The target is an OmpA-like domain-containing protein from a Deltaproteobacteria bacterium.

Target sequence: MRATVSIVTVLASLSMSACSMTTAILHEDSPVQVAAARPAGPEPEPPSRVTMEAERIRVDEKIHFETASADISSDSDSLLREIAQVMNDNAHVRKVRIEGHTDNQGAARYNLDLSRRRARAVVARLVENGVAAERLEAAGYGLRRPVETNDTDAGRAANRRVEFNITEQDEAAADEQTSGGAQ

Starting minibinder sequence: MTEIEKLKEKLYESIDYLIEELDKRGDDKGIDKLMDDYYELKDKGDKFTEEDYQKFVDKYMKYLQQ

Computed backbone of the complex, before any changes:
Amino acid sequence: MRATVSIVTVLASLSMSACSMTTAILHEDSPVQVAAARPAGPEPEPPSRVTMEAERIRVDEKIHFETASADISSDSDSLLREIAQVMNDNAHVRKVRIEGHTDNQGAARYNLDLSRRRARAVVARLVENGVAAERLEAAGYGLRRPVETNDTDAGRAANRRVEFNITEQDEAAADEQTSGGAQ
Amino acid sequence: MTEIEKLKEKLYESIDYLIEELDKRGDDKGIDKLMDDYYELKDKGDKFTEEDYQKFVDKYMKYLQQ
Repeated sequence: MRATVSIVTVLASLSMSACSMTTAILHEDSPVQVAAARPAGPEPEPPSRVTMEAERIRVDEKIHFETASADISSDSDSLLREIAQVMNDNAHVRKVRIEGHTDNQGAARYNLDLSRRRARAVVARLVENGVAAERLEAAGYGLRRPVETNDTDAGRAANRRVEFNITEQDEAAADEQTSGGAQ
Repeated sequence: MTEIEKLKEKLYESIDYLIEELDKRGDDKGIDKLMDDYYELKDKGDKFTEEDYQKFVDKYMKYLQQ
């Protein structure tokens, strides 16, 4: 893990092929930045609706499912592609748990089952979009982890959500360099 | 409602109770096992029996006594 990190981090996801050897384009000895398809674009990109944070992937838009179903609405296809891209741009994130949550309407076992199936559906879609399956896990919590009151429509809507929590990541090999063996 | 349907309702109520109890204890693995047992029993359909229910109760009795 650490060794991989040190090398991959330098070039990140863009790797492979070592790809890059797009040196082609570069004649540089360091393949690293190669995979970074850094646009030479002069203008900054607008803020993204998907942001990698220290402990989670922040998604500013809801993933939509068909009513009472684990079928993901096509309205969320572009969002799921963007989430997959953020994961693939951040290879140091080794495992993300996709957590399904519901409001309190219906039986606990029903909501637990639904949330588990929805989380698995999101995992499946991320794998289809190029995320390695071993970087993903699915969990459902049903109605047990509310973030807002279930007494209002707005609160129930807030509880019907999918979260993306980072459960394993490279601890920035720097922390483990412990080169200070003498220390 | 038939005898078996009444028994399935009792099973589902027990499962809902156990989900809450196991969650209070932070026992996520226990919840996973409970859900696996629930799916297996649900898949029995018309083959579900009183013996199936009793085995379920016996298996989870230690969680019910606390």

Every structure and every effect on binding described here is a computer prediction rather than a measurement.

What happens when binder Y38, which rests against target R109 from helix 2, loses its hydroxyl through Y38F? Predicted binding is much weaker, and the binder has no reliable placement on the target. Phenylalanine keeps the ring, so the packing contact does not explain the loss. The starting sequence remains the working design.

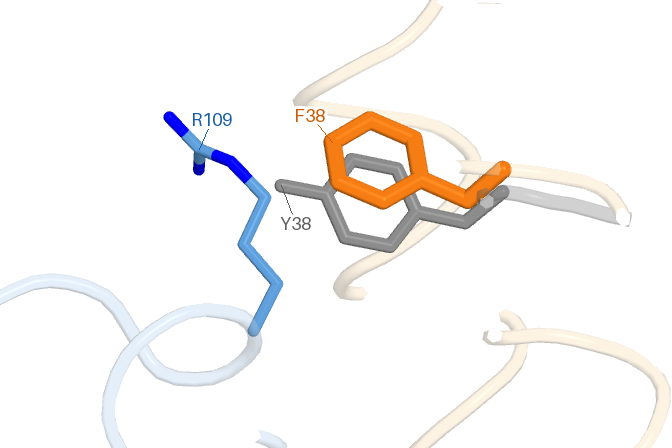
Y38F beside target R109, with the old side chain in gray, the new one in orange and target residues in blue. Here and below, any dashes link polar atoms that lie close in one sampled model; the text counts only contacts that most of the models share.

Binder D28, also in helix 2, only grazes target R145, so what does D28E do? Predicted affinity increases, and the change enters the working design. E28 forms salt bridges with target R144 and R145, probably because its extra methylene brings the negative charge within reach of these loop arginines.

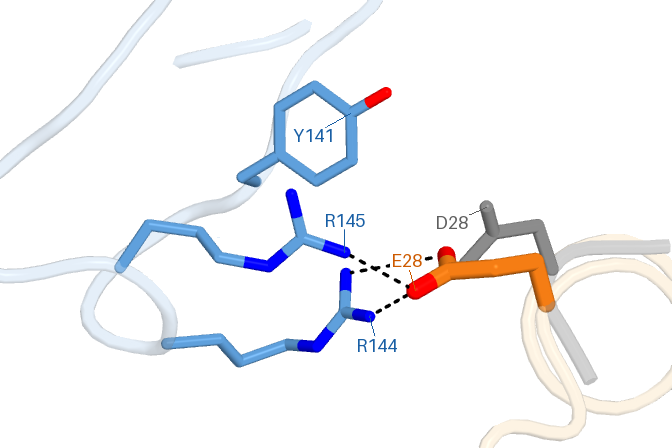
D28E with target Y141, R144 and R145.

How do M35L and Y63R fare, when binder M35 in helix 2 lies against target L112, D113 and R116, and binder Y63 in helix 3 has no lasting contact? The modelled interface deteriorates sharply, leaving no dependable complex. One change branches a flexible side chain and the other adds positive charge, and this round cannot separate their effects.

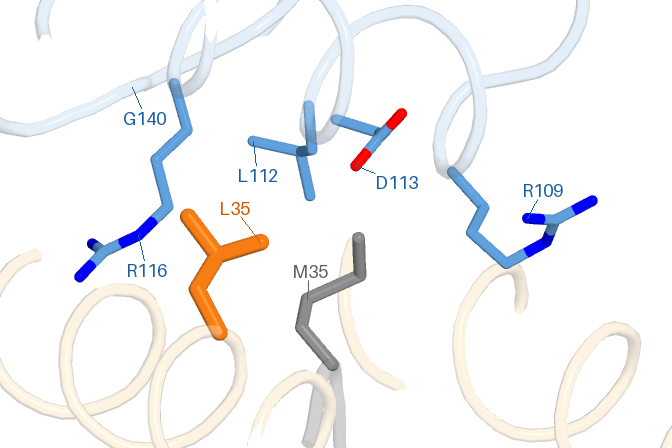
M35L among target R109, L112, D113 and R116.

Suppose M35L comes instead with Y12N, which replaces a helix 1 ring lying against target R109 with a small amide? The predicted effect is strongly negative, and the binding position becomes uncertain. It is tempting to blame the leucine shared with the previous round, but each companion change could be harmful itself.

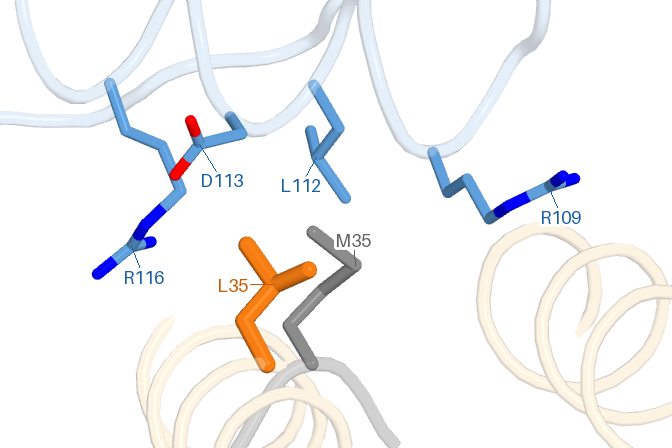
M35L facing target R109, L112, D113 and R116.

What about I15L with E28P, where binder I15 in helix 1 touches target R109 and binder E28 pairs with target R144 and R145? Predicted affinity decreases greatly, with no convincing arrangement of the chains. Proline removes the charge and may distort helix 2, a plausible cause, although I15L could contribute.

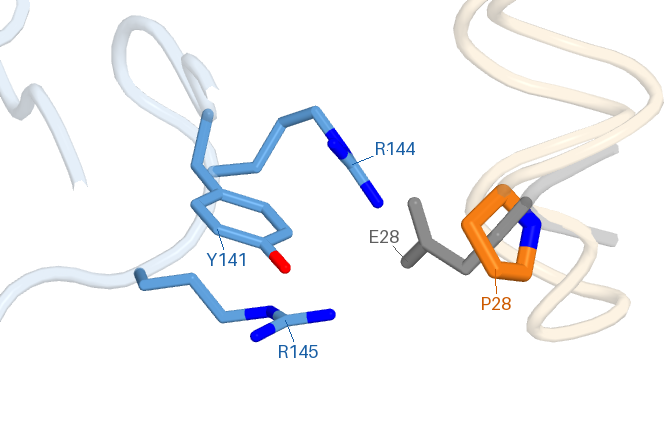
E28P overlaid on the earlier design's pose, near target Y141, R144 and R145.

And if I15L is paired with I31P, at a helix 2 position that leans on target R144? Predicted binding is far weaker, and no clear pose emerges. Proline lacks the backbone hydrogen that a helix relies on, so it may disrupt the fold, but the part played by I15L remains unknown.

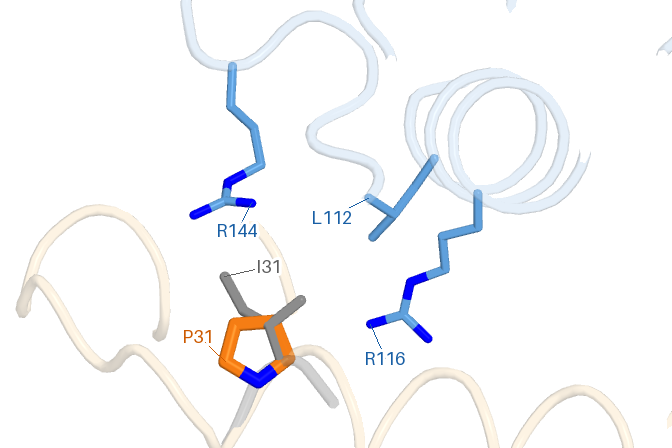
I31P overlaid on the earlier design's pose, near target L112, R116 and R144.

What does Y12N do alone, taking the binder's ring away from target R109? The predicted effect is strongly negative. Yet N12 touches and hydrogen bonds to R109, binder Y38 gains a hydrogen bond to it too, and binder E28 meets target Y141, while binder I31 loses its contact with target R144. Lost packing may outweigh the gains, though the contacts do not settle this. The working design still carries only D28E.

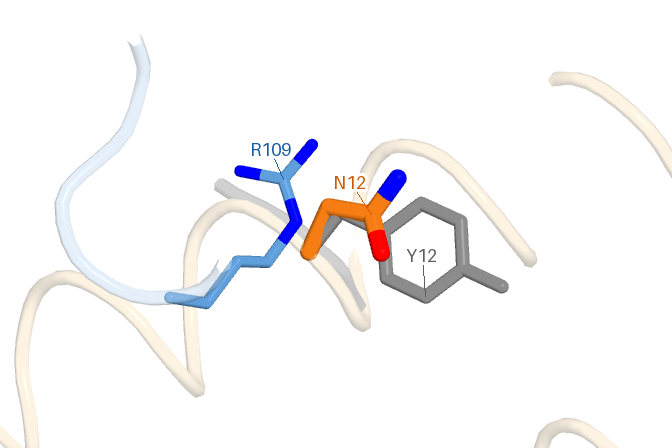
Y12N beside target R109.

How does an acid next to target R109 fare, when Y12D comes with E28D, shortening the binder's link to target R144 and R145? The modelled interface deteriorates severely, and its geometry is unreliable. E28D undoes the earlier gain, and any attraction between binder D12 and the arginine apparently fails to compensate.

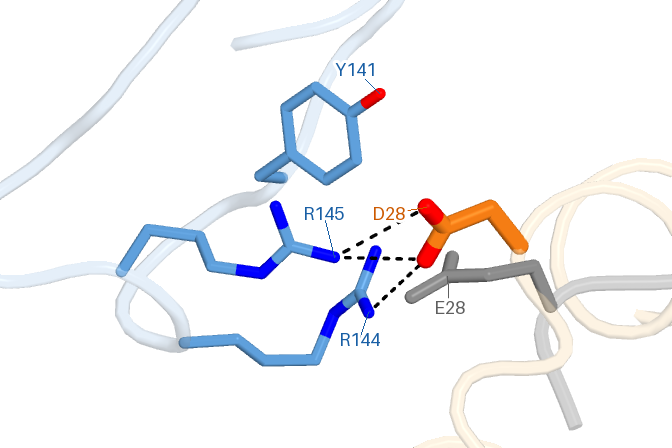
E28D near target Y141, R144 and R145.

Does the answer differ with a longer acid facing target R109, Y12E, again alongside E28D? It does not: predicted affinity decreases steeply, without a settled pose. A complementary charge is evidently no guarantee, although neither acid at binder position 12 is tested apart from E28D.

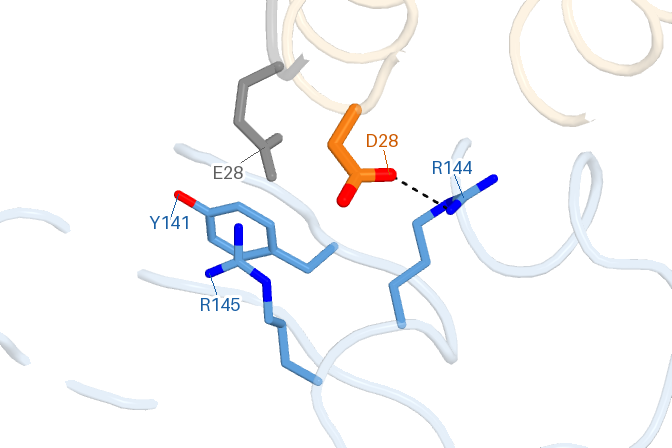
E28D alongside target Y141, R144 and R145.

What follows from D23F and Y38K, given that binder D23 in helix 1 forms a salt bridge with target R144, and binder Y38 flanks target R109? Predicted binding is much weaker, and no contacts can be trusted. Removing an acid and adding a base both seem ill suited to an arginine-rich surface, and either could be responsible.

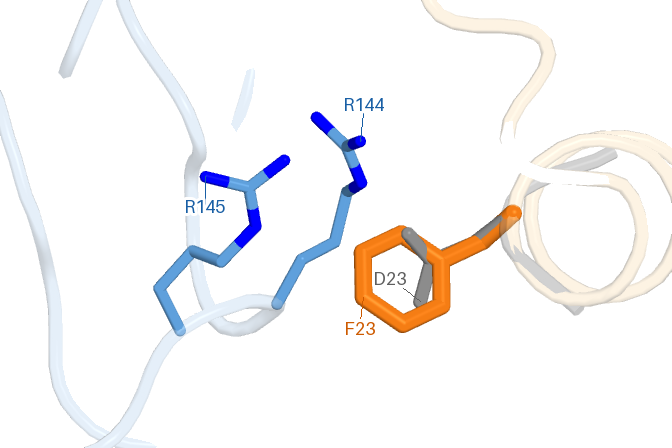
D23F overlaid on the earlier design's pose, near target R144 and R145.

How do glutamines behave, with Y12Q and I31Q replacing the binder side chains that cover target R109 and R144, respectively? The predicted effect is heavily negative, and the binder finds no definite position. Flexible polar groups may be poor substitutes for that packing, but neither change is isolated.

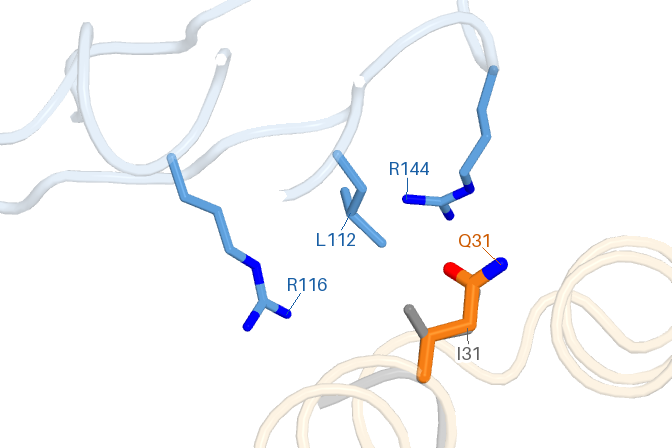
I31Q overlaid on the earlier design's pose, near target L112, R116 and R144.

Binder Y39 in helix 2 touches and hydrogen bonds to target D113, so what comes of Y39R, together with Y38F beside target R109? Predicted affinity decreases sharply. An arginine might pair with D113, but there is no credible complex to show it. Y38F is already damaging alone, so this says little about Y39R.

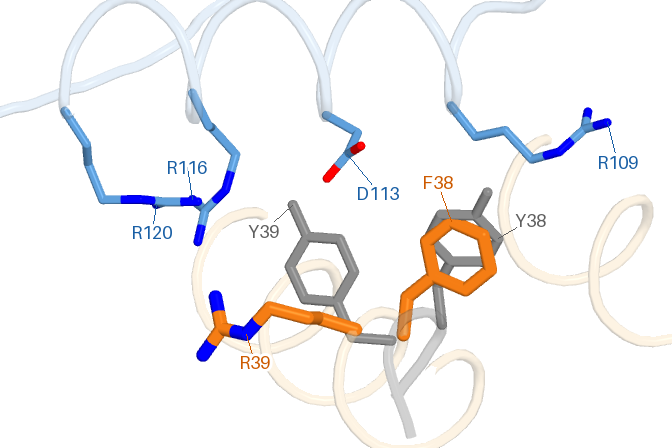
Y39R and Y38F with target R109, D113, R116 and R120.

What if M35L and Y39L put leucines on successive turns of helix 2, replacing the methionine against target L112, D113 and R116 and the tyrosine bonded to D113? The modelled interface improves greatly, and both changes join D28E in the working design. L35 keeps the methionine's partners, and L39 rests on D113 without the hydrogen bond. Binder I31 now reaches target L112, and binder D36 gains a salt bridge with target R116.

Compact, helix-favoring leucines may let this helix sit more snugly. Since M35L also appears in two discarded pairs, its value may depend on its neighbors, and neither leucine can take sole credit.

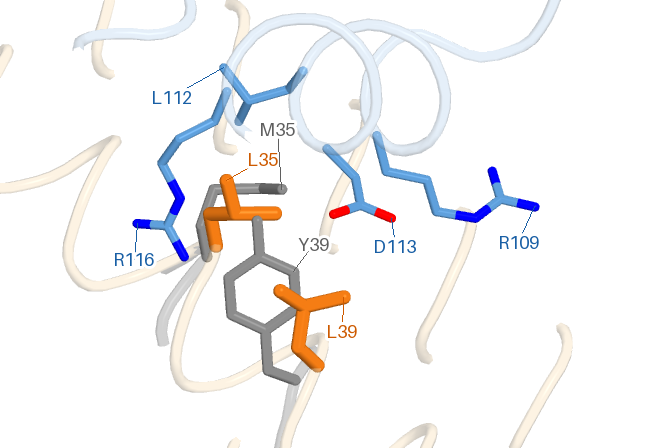
M35L and Y39L with target R109, L112, D113 and R116.

On this background, what is the effect of Y12N beside target R109, together with K42V at a helix 2 position with no persistent target contact? Predicted binding is far weaker, and the pair is dropped. With no reliable pose, contacts offer no explanation, though valine's low preference for helices could play a part.

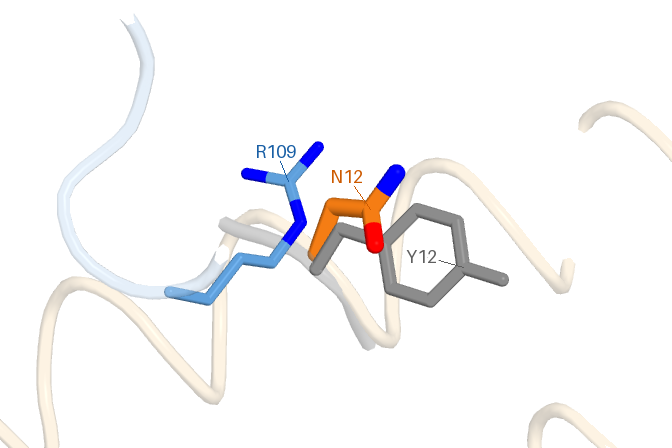
Y12N overlaid on the earlier design's pose, beside target R109.

What happens when Y12N comes with I15V, shrinking neighboring helix 1 side chains that both lie against target R109? Predicted affinity increases, and the working design takes both changes. N12 touches and hydrogen bonds to R109, V15 only brushes it, and binder E28 gains contact with target Y141. That hydrogen bond also forms when Y12N alone fares badly, so it cannot be the whole reason. Perhaps valine leaves the arginine room to settle, or the earlier leucines alter the fit.

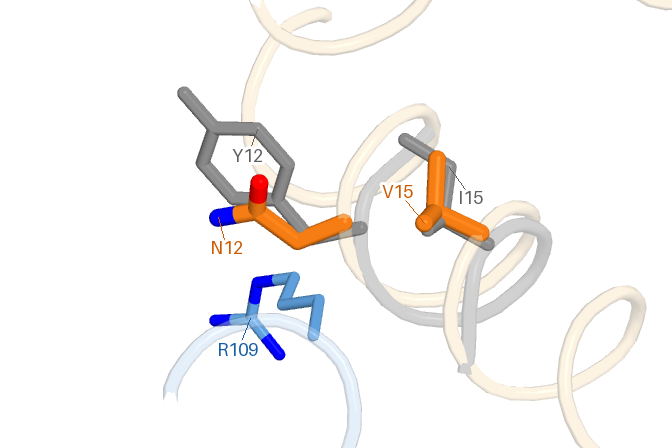
Y12N and I15V around target R109.

How does the design respond to N12Q and D16M, when binder N12 hydrogen bonds to target R109, and binder D16 in helix 1 engages both its charge and its backbone? The predicted effect is strongly negative, with no well-defined complex, and neither change is kept. Methionine cannot replace the salt bridge, a likely cause, though the longer amide may also fit poorly.

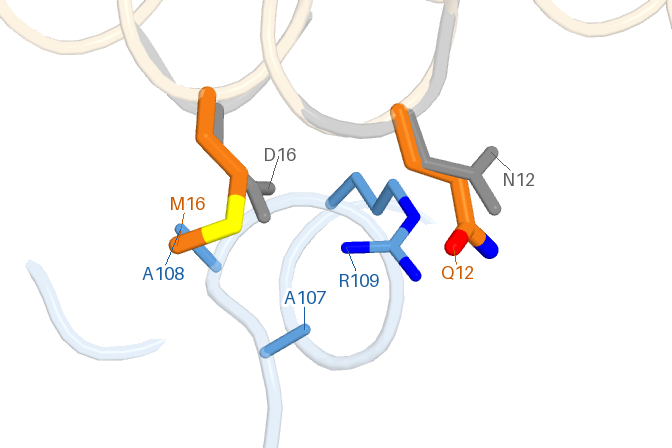
D16M and N12Q overlaid on the earlier design's pose, near target A107, A108 and R109.

What does L35Y do where the binder's leucine nestles among target L112, D113 and R116? The modelled interface deteriorates drastically, the pose becomes uncertain, and leucine stays. A site that accepts methionine and leucine is probably too tight for a rigid aromatic ring.

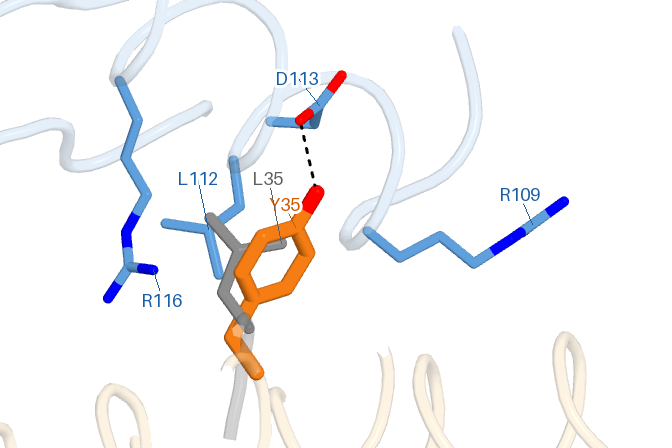
L35Y among target R109, L112, D113 and R116.

The best design overall carries Y12N, I15V, D28E, M35L and Y39L. Its interface is modelled with confidence, and its predicted binding is much stronger than that of the starting design.

Final sequence: MTEIEKLKEKLNESVDYLIEELDKRGDEKGIDKLLDDYLELKDKGDKFTEEDYQKFVDKYMKYLQQ

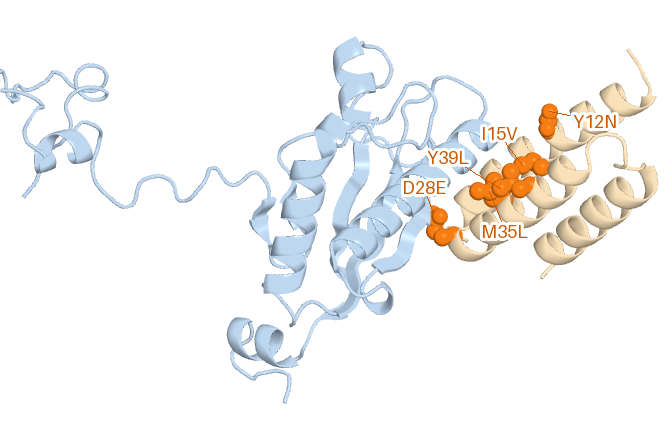
The final complex, with the target in pale blue, the binder in pale orange and the side chains that differ from the start as orange spheres.

So what does this target want from a binder? The predictions favor acids placed to reach its arginines: binder D16 for target R109, binder D23 and the longer E28 for target R144 and R145, and binder D32 and D36 for target R116. Between these they favor aliphatic packing, with binder I19, I31 and L35 around target L112 and binder L39 against target D113. Beside target R109, they favor keeping binder Y38, and they favor asparagine at binder position 12 only in the design that also has V15 and the paired leucines.

The predictions argue against phenylalanine at binder position 38 and tyrosine at 35. Less directly, since those changes come in pairs, they also argue against prolines in helix 2 and against removing the interface acids.